# Mutating a minibinder against a Paenibacillus YutD family protein

The target is a YutD family protein from Paenibacillus: MIQIGGRTYELIQNYKNAWDAEAFKQRYSEVLDRYDYILGDWGYEKLRLKGFLRDNHPKANRDTAFSGITDYINEYCNFGCAYFVLQKTKDARDNKEHKEPREQKGSSKASASPSPENASEQL

The starting minibinder, our first template, is: GKSIRELAQEIIDIFRKNFPNDPEAQRVIERLERVRDEGPYYARYAVYDGEYFLNDKAAEGKLPSSEIAEIILDKLDELMDLALNQ

Predicted starting complex, target first:
Amino acid sequence: MIQIGGRTYELIQNYKNAWDAEAFKQRYSEVLDRYDYILGDWGYEKLRLKGFLRDNHPKANRDTAFSGITDYINEYCNFGCAYFVLQKTKDARDNKEHKEPREQKGSSKASASPSPENASEQL
Amino acid sequence: GKSIRELAQEIIDIFRKNFPNDPEAQRVIERLERVRDEGPYYARYAVYDGEYFLNDKAAEGKLPSSEIAEIILDKLDELMDLALNQ
């Protein structure tokens, strides 16, 4: 569970041990609030952050939607670079009493867990 | 509607007005000029560089306003959509 800018995120991918909380805090900005996911990559000299929309977002297209993230990484990140993916926790509902989201427990949902050799931060 | 050439020029003009002496902004402008002059093939690179530029400026506290960033991001999204439909 990551909290920043009044938002809560879940780390759903951590390829080559890319997650670095201090670097993320330094690079995060309110520009990213409009997105449902944040990709962080180390393909260049410093951490870069890019947002993606959920696939059913009204403004999503194949380049802005989360389903395009693998193609983005393969074509626009430095080959083999470390990267991580955060997913914003949704509570756009009104029912707040329903919300202690057991962050370790729900790995069944967006667990597109890819890399065989980087399982260190998974639960 | 608006052509890719017209939209790229609009974004260039906003960058020049709001970031007039910024070397990183100049790099984004140059990519947008390629899109304007050579067509949509490099549009994704220009859009991604613009997005990274705005996020970096926001993280450094150097945006002129959040409203300018939202305007630019909306136009970059539109540029991407136009390029995908070429």
């Amino acid at each position: 569970m990551i909290q920043i800018g009044g938002r809560t995120y879940e780390l759903i991918q951590n390829y080559k041990n890319a997650w670095d909380a201090e670097a993320f805090k330094q690079r995060y900005s309110e520009v990213l609030d409009r997105y449902d996911y944040i990709l962080g990559d180390w393909g260049y000299e410093k951490l870069r952050l890019k947002g993606f929309l959920r696939d059913n977002h009204p403004k999503a297209n194949r380049d802005t939607a989360f389903s395009g993230i693998t193609d983005y990484i393969n074509e626009y990140c430095n080959f083999g670079c470390a990267y991580f993916v955060l997913q914003k926790t949704k509570d756009a509902r009104d029912n707040k009493e329903h919300k202690e989201p057991r962050e370790q427990k729900g790995s069944s949902k967006a667990s597109a867990s890819p890399s065989p050799e980087n399982a260190s931060e998974q639960l | 509607g608006k052509s890719i050439r017209e939209l790229a020029q609009e974004i260039i003009d906003i960058f020049r007005k709001n970031f007039p002496n910024d070397p990183e902004a100049q790099r984004v402008i140059e990519r947008l000029e390629r899109v304007r002059d050579e067509g949509p093939y490099y549009a994704r690179y220009a859009v991604y560089d613009g997005e990274y530029f705005l996020n970096d400026k926001a993280a450094e506290g150097k945006l002129p306003s959040s409203e300018i960033a939202e305007i630019i991001l909306d136009k970059l999204d539109e540029l991407m959509d136009l390029a995908l439909n070429q």

All structures and effects on binding here come from computational prediction, and none has been measured.

## 1. Y52D and M80F

The Y52D/M80F candidate's predicted affinity sinks far below the template's. Binder Tyr52, on helix 3, lies against target Arg48, Leu49 and Lys50 and hydrogen-bonds to Tyr72. The short aspartate keeps only the Arg48 contact. On helix 4, Phe80 adds target Arg62 to methionine's contact with Asp63, while binder Arg44 loses its salt bridge to Asp63. Losing the tyrosine is a likely cause, though the two mutations cannot be separated.

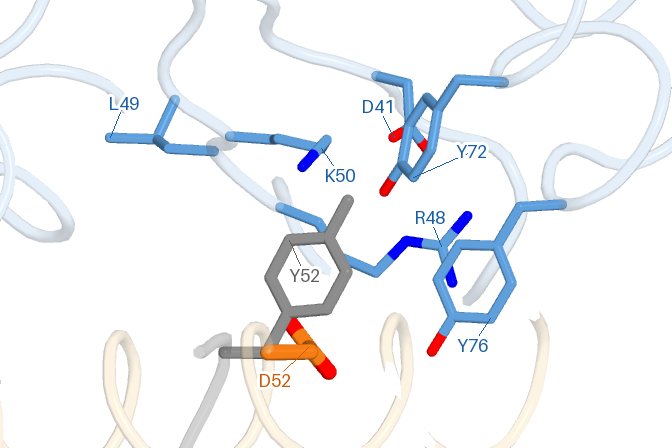
Y52D, with the old side chain gray, the new one orange, and target residues including Arg48, Lys50 and Tyr72 blue. Throughout, dashed lines are the polar contacts of just the one model drawn; a bond that most other predictions lack is treated as absent in the text.

## 2. D13E, Y52R and E70K

Let's talk about D13E, Y52R and E70K. Together they hurt predicted binding. Binder position 13, on helix 1, has no lasting target contact either way. Arg52 gives up most of the tyrosine's contacts and puts a positive charge beside target Arg48. On helix 4, Lys70 cannot replace glutamate's salt bridge to target Arg34. Both new basic side chains face arginines, which probably suits neither.

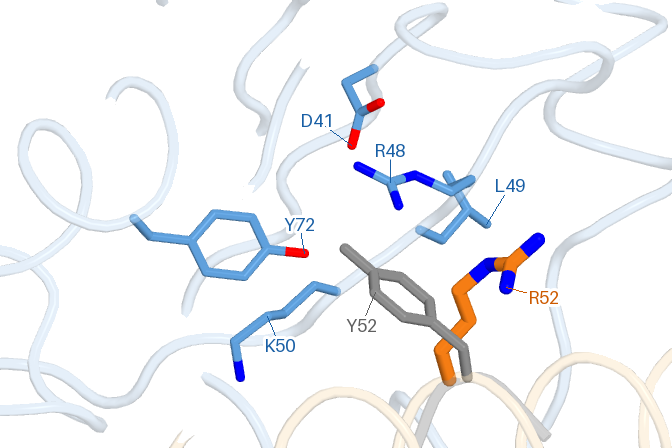
Y52R among target Asp41, Arg48, Leu49, Lys50 and Tyr72.

## 3. A59P, L63W and L84Q

Within the binder, A59P, L63W and L84Q sharply decrease modelled affinity. Pro59 keeps alanine's contact with target Arg27 and adds Gln26, but proline lacks a backbone NH and may strain helix 3. In the loop, Trp63 settles on target Ser29 and Val31, where leucine made little contact. At the end of helix 4, Gln84 trades leucine's packing against target Asn61 and Asp63 for Arg62. Binder Tyr52 also loses target Leu49 and Lys50, so the new contacts may come at the expense of more useful ones.

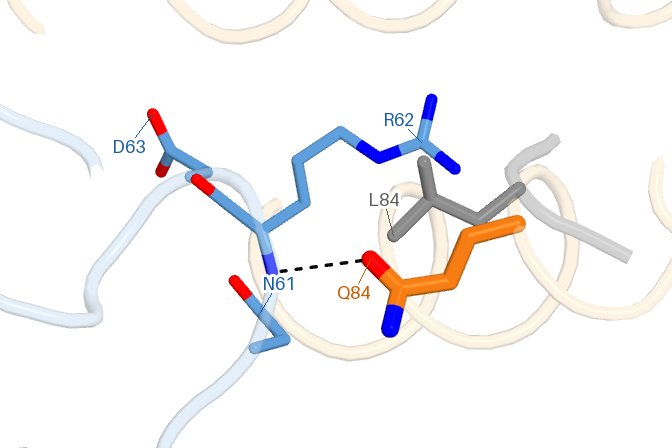
L84Q beside target Asn61, Arg62 and Asp63.

## 4. D56Y, L73F and D74N

With D56Y, L73F and D74N, affinity is expected to fall well below the template's. Binder Tyr56 still rests against target Arg27, but without aspartate's salt bridge, and Asn74 likewise loses the bridge to target Arg34. Phe73 contacts target Val31 where leucine met Arg34. Removing acidic partners from both arginines at once is a plausible reason for the drop.

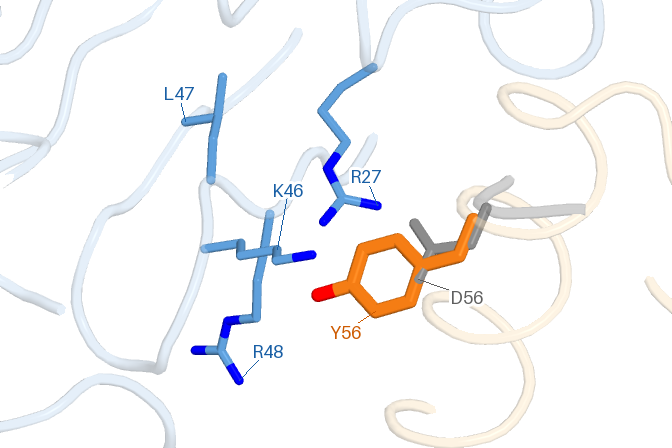
D56Y with target Arg27, Lys46, Leu47 and Arg48.

## 5. Y52E, L63N and D77I

Now take Y52E, L63N and D77I. They badly hurt computed binding. Binder Glu52 retains only target Arg48, Ile77 loses aspartate's salt bridge to target Arg34, and loop position 63 stays marginal. An acid looks sensible beside the target's Arg48 and Lys50, yet neither aspartate nor glutamate forms a salt bridge from position 52. The site seems to prefer tyrosine's broad ring and hydroxyl.

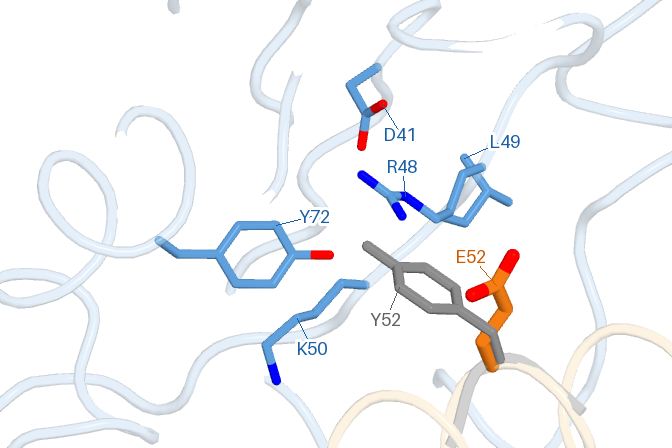
Y52E near target Arg48, Leu49, Lys50 and Tyr72.

## 6. L63F and L84S

The L63F and L84S mutations greatly decrease the binder's predicted affinity. Despite its size, Phe63 only grazes target Glu30. Ser84 loses leucine's packing against target Asn61 and Asp63, presumably because it is too short. This candidate and candidate 3 both change positions 63 and 84, so either position could be responsible, though the visible loss here is at 84.

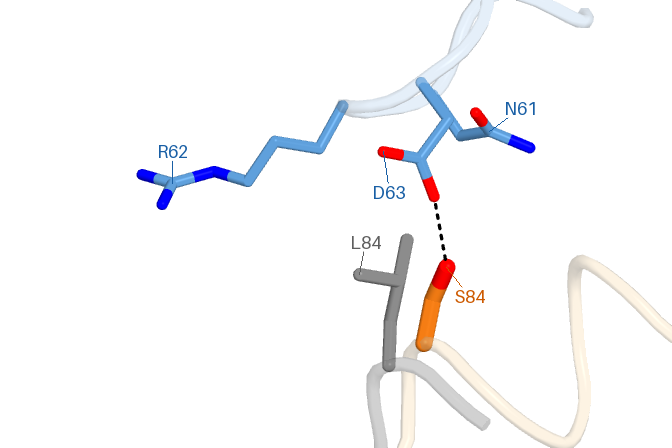
L84S next to target Asn61, Arg62 and Asp63.

## 7. Y52N, N55L and A59V

The Y52N/N55L/A59V candidate's modelled affinity drops far below the template's. Binder Asn55 hydrogen-bonds to target Ser29 and the backbone of Arg27. Leucine can lie against target Leu32 and Leu49, but its side chain makes neither bond. Asn52 hardly reaches the target, while Val59 keeps alanine's contact with Arg27. Helix 3 thus loses aromatic packing and hydrogen bonds on neighbouring turns, which probably outweighs the added hydrophobic contact.

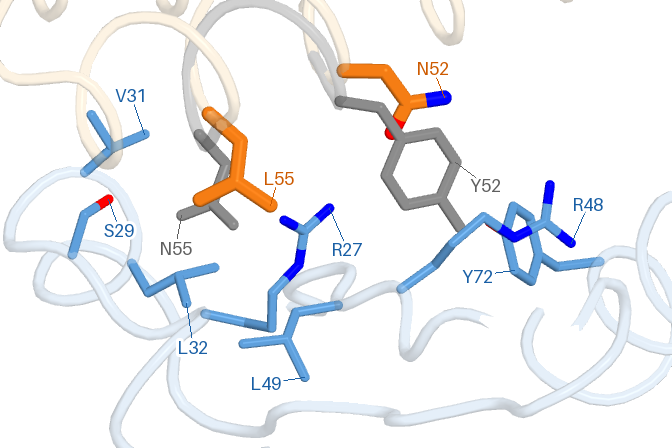
N55L and Y52N with target residues including Arg27, Ser29, Leu32, Leu49 and Tyr72.

## 8. Y48Q, A69M and M80Q

Consider Y48Q, A69M and M80Q. They are predicted to hurt binding severely. On helix 3, binder Tyr48 sits against target Lys50, Tyr72 and Tyr76. Glutamine still reaches the tyrosines, but loses Lys50 and offers no aromatic face. Met69 gains packing against target Glu30 and Val31, and Gln80 stays on target Asp63. The missing ring is the natural suspect, though all three mutations may contribute.

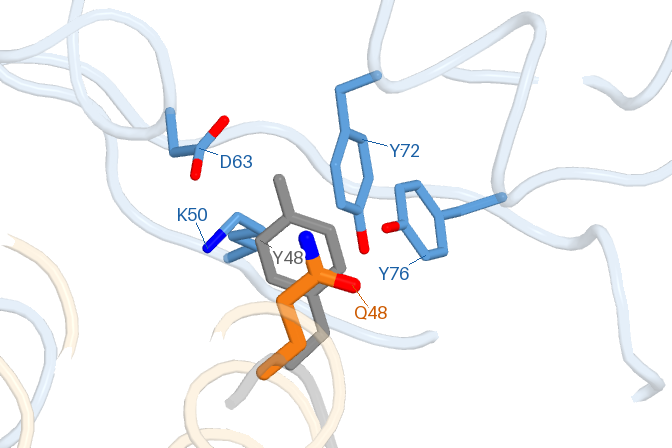
Y48Q among target Lys50, Asp63, Tyr72 and Tyr76.

## 9. L54M

Within the binder, L54M alone sharply decreases computed affinity. Leu54, on helix 3, only brushes target Val31, and methionine makes no consistent contact. That small difference does not explain so large a drop. Branched leucine may help hold the binder's helices in position, but this is a guess.

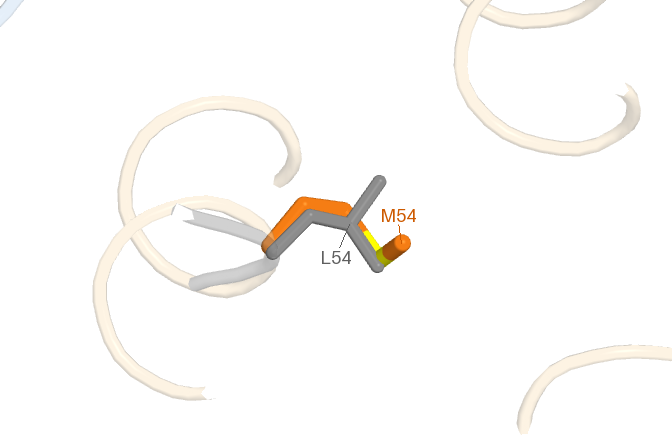
L54M, with no target residue close enough to be drawn.

## 10. E60D

The E60D candidate's predicted affinity rises above the template's. Binder Glu60, on helix 3, has no stable partner on the target, whereas Asp60 forms a salt bridge with target Arg27, which already pairs with binder Asp56. The charge is unchanged, so the gain probably comes from geometry, with the shorter, less flexible side chain holding its carboxylate in a better place. This candidate becomes the template.

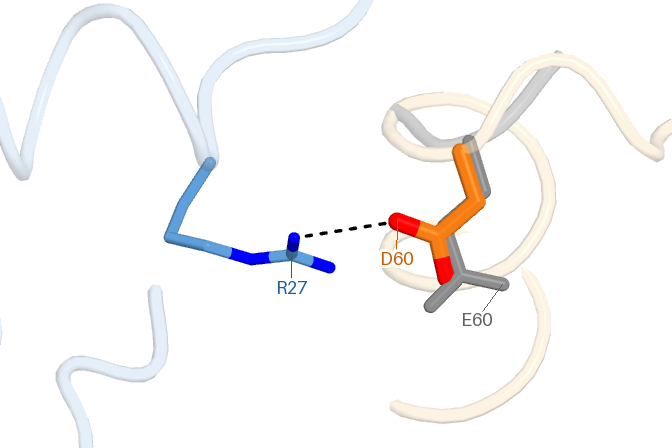
E60D beside target Arg27.

## 11. D60E, E70M and M80F

Let's look at D60E, E70M and M80F. They hurt modelled binding badly. Returning to Glu60 removes the new bridge to target Arg27, and Met70 replaces the bridge to target Arg34 with packing against Val31 and Arg34. Phe80 again touches target Arg62 and Asp63. As in candidate 1, binder Arg44 loses its bridge to Asp63 and binder Glu51 ends up near that acid, hinting that a ring at position 80 disturbs this loop.

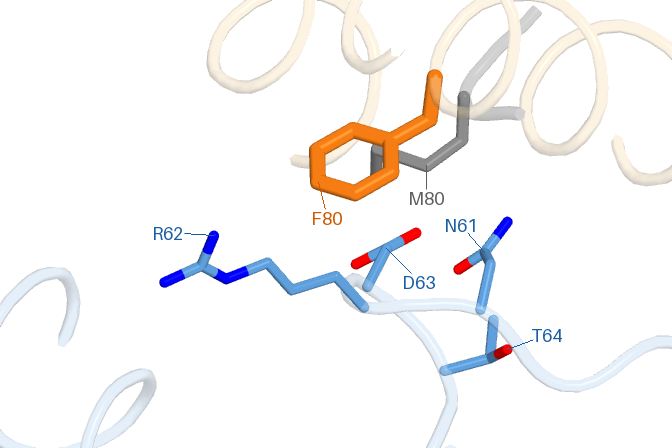
M80F with target Asn61, Arg62, Asp63 and Thr64.

## 12. E70N and L73I

On helix 4, E70N and L73I decrease the binder's expected affinity. Asn70 makes a hydrogen bond to target Arg34 in place of a salt bridge. Ile73 keeps leucine's contact with Arg34, though β-branched residues generally suit helices less well. Binder Asp49 and Tyr52 gain hydrogen bonds to target Tyr76 and Asp41, while binder Arg44 loses touch with Tyr76. These mixed changes point to no single cause.

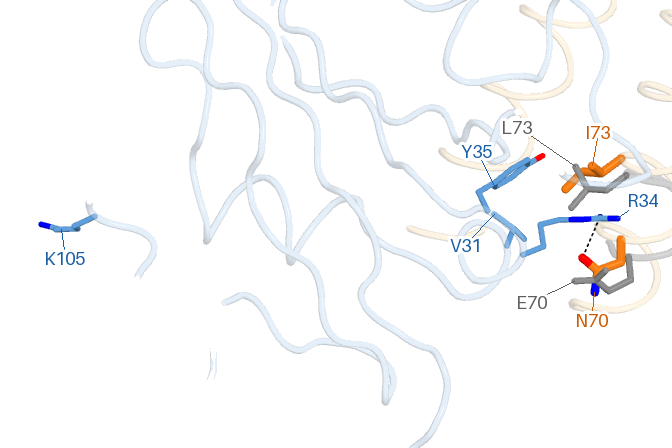
L73I and E70N near target Val31, Arg34 and Tyr35.

## 13. E70Q, D77Q and M80L

With E70Q, D77Q and M80L, computed affinity climbs above the template's. Binder Gln70 hydrogen-bonds to target Arg34, Gln77 leaves Arg34 for the backbone of target Lys59, and Leu80 keeps methionine's contact with target Asp63. Binder Leu73 also picks up target Val31.

Two salt bridges disappear, so Arg34 apparently does not need all three of the binder's acids at 70, 74 and 77. The new backbone bond or reduced crowding of negative charge along helix 4 may help, but no mutation is tested alone. All three carry forward into the template.

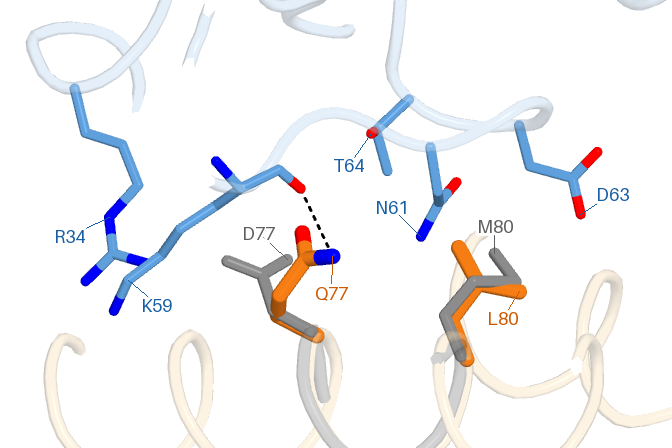
M80L and D77Q with target Arg34, Lys59, Asn61, Asp63 and Thr64.

## 14. V47L and Q70E

Let's talk about V47L and Q70E. They help predicted binding. Binder Glu70 restores the salt bridge to target Arg34, and Leu47, on helix 3, just reaches target Thr64, where valine had no regular contact.

Elsewhere, binder Tyr48 gains a hydrogen bond to the target's Asp63 backbone, Glu51 gains one to target Tyr35, and Asp74 bridges to target Lys59. Binder Leu73 and Leu84 lose their contacts with Val31 and Asp63, respectively. The gain could reflect the restored charge, a subtle reseating of the helices, or both. Both mutations enter the template.

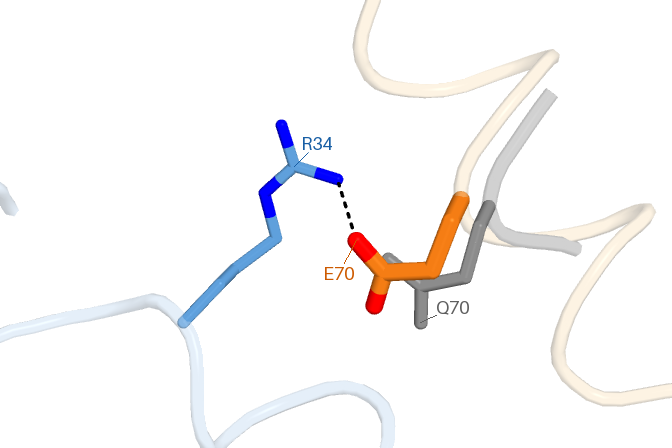
Q70E beside target Arg34.

## 15. Y45L, L54Y and D56H

Within helix 3, Y45L, L54Y and D56H greatly decrease predicted affinity. In the template, binder Tyr45 lies against target Tyr76, Leu54 now rests on target Val31, and Asp56 bridges to target Arg27. The candidate cannot be placed reliably on the target, so its contacts are unknown. A lost ring, extra bulk at 54 and a lost negative charge could each contribute.

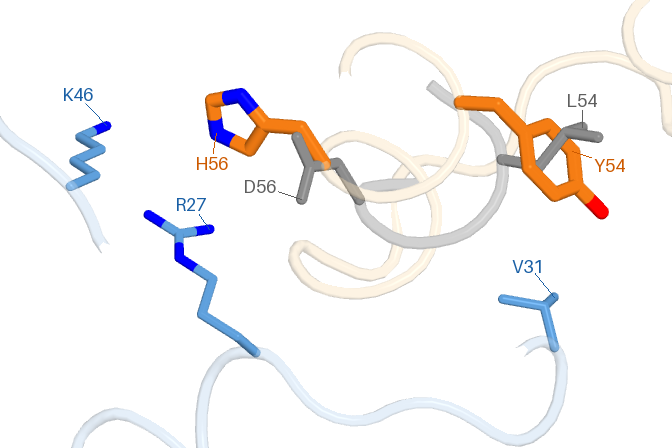
D56H and L54Y with target Arg27, Val31 and Lys46.

## 16. Y48L

The Y48L candidate's modelled affinity sinks far below the template's. Leucine still contacts target Lys50, Tyr72 and Tyr76, but cannot make tyrosine's hydrogen bond to the target's Asp63 backbone. Touching the same neighbours is evidently not enough. The ring probably matters as well as the hydroxyl, which would fit the poor result with Y48Q, made before that hydrogen bond appears.

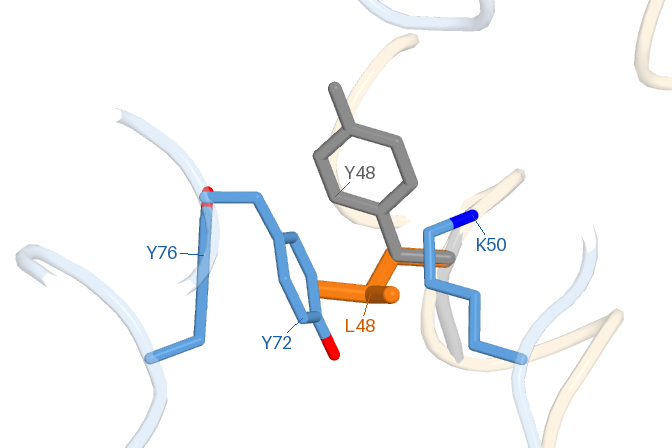
Y48L among target Lys50, Tyr72 and Tyr76, with the old binder laid onto the new pose.

## The best design and what the target favors

The best design is candidate 14: GKSIRELAQEIIDIFRKNFPNDPEAQRVIERLERVRDEGPYYARYALYDGEYFLNDKAADGKLPSSEIAEIILDKLQELLDLALNQ

It differs from the start by V47L, E60D, D77Q and M80L, and is predicted to bind far better, with a confidently modelled interface.

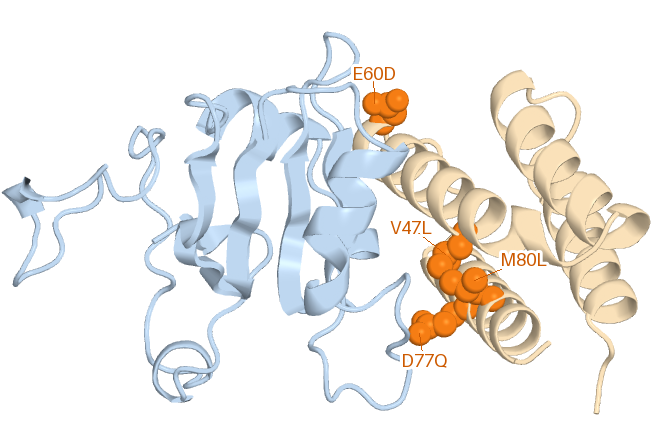
The final complex, with the target pale blue, the binder pale orange, and the side chains changed by V47L, E60D, D77Q and M80L as orange spheres.

The predictions favor a binder whose helix 3 presents tyrosines at 48 and 52 to the target surface around Lys50 and Tyr72, combining flat packing with hydrogen bonds. Around them, the best design keeps Tyr45 against target Tyr76, Glu51 paired with target Lys50, Arg44 paired with target Asp63, and Asn55 bonded to target Arg27 and Ser29. Single mutations give the firmest support to Tyr48, Leu54 and Asp60, while the other preferences are inferred from combinations and contacts.

The models also favor well-placed acids, with binder Asp56 and Asp60 facing target Arg27, and Glu70 and Asp74 facing target Arg34. Further along helix 4, a neutral glutamine at 77 and leucines at 80 and 84 appear to suit the region beside the target's Lys59 to Asp63 loop.

The predictions argue against replacing the central tyrosines with charged, small polar or aliphatic residues, and against pointing positive charges at the target's arginines. Proline in helix 3, phenylalanine at 80 and polar residues at 84 appear only in candidates predicted to bind much more weakly, so they are best avoided too.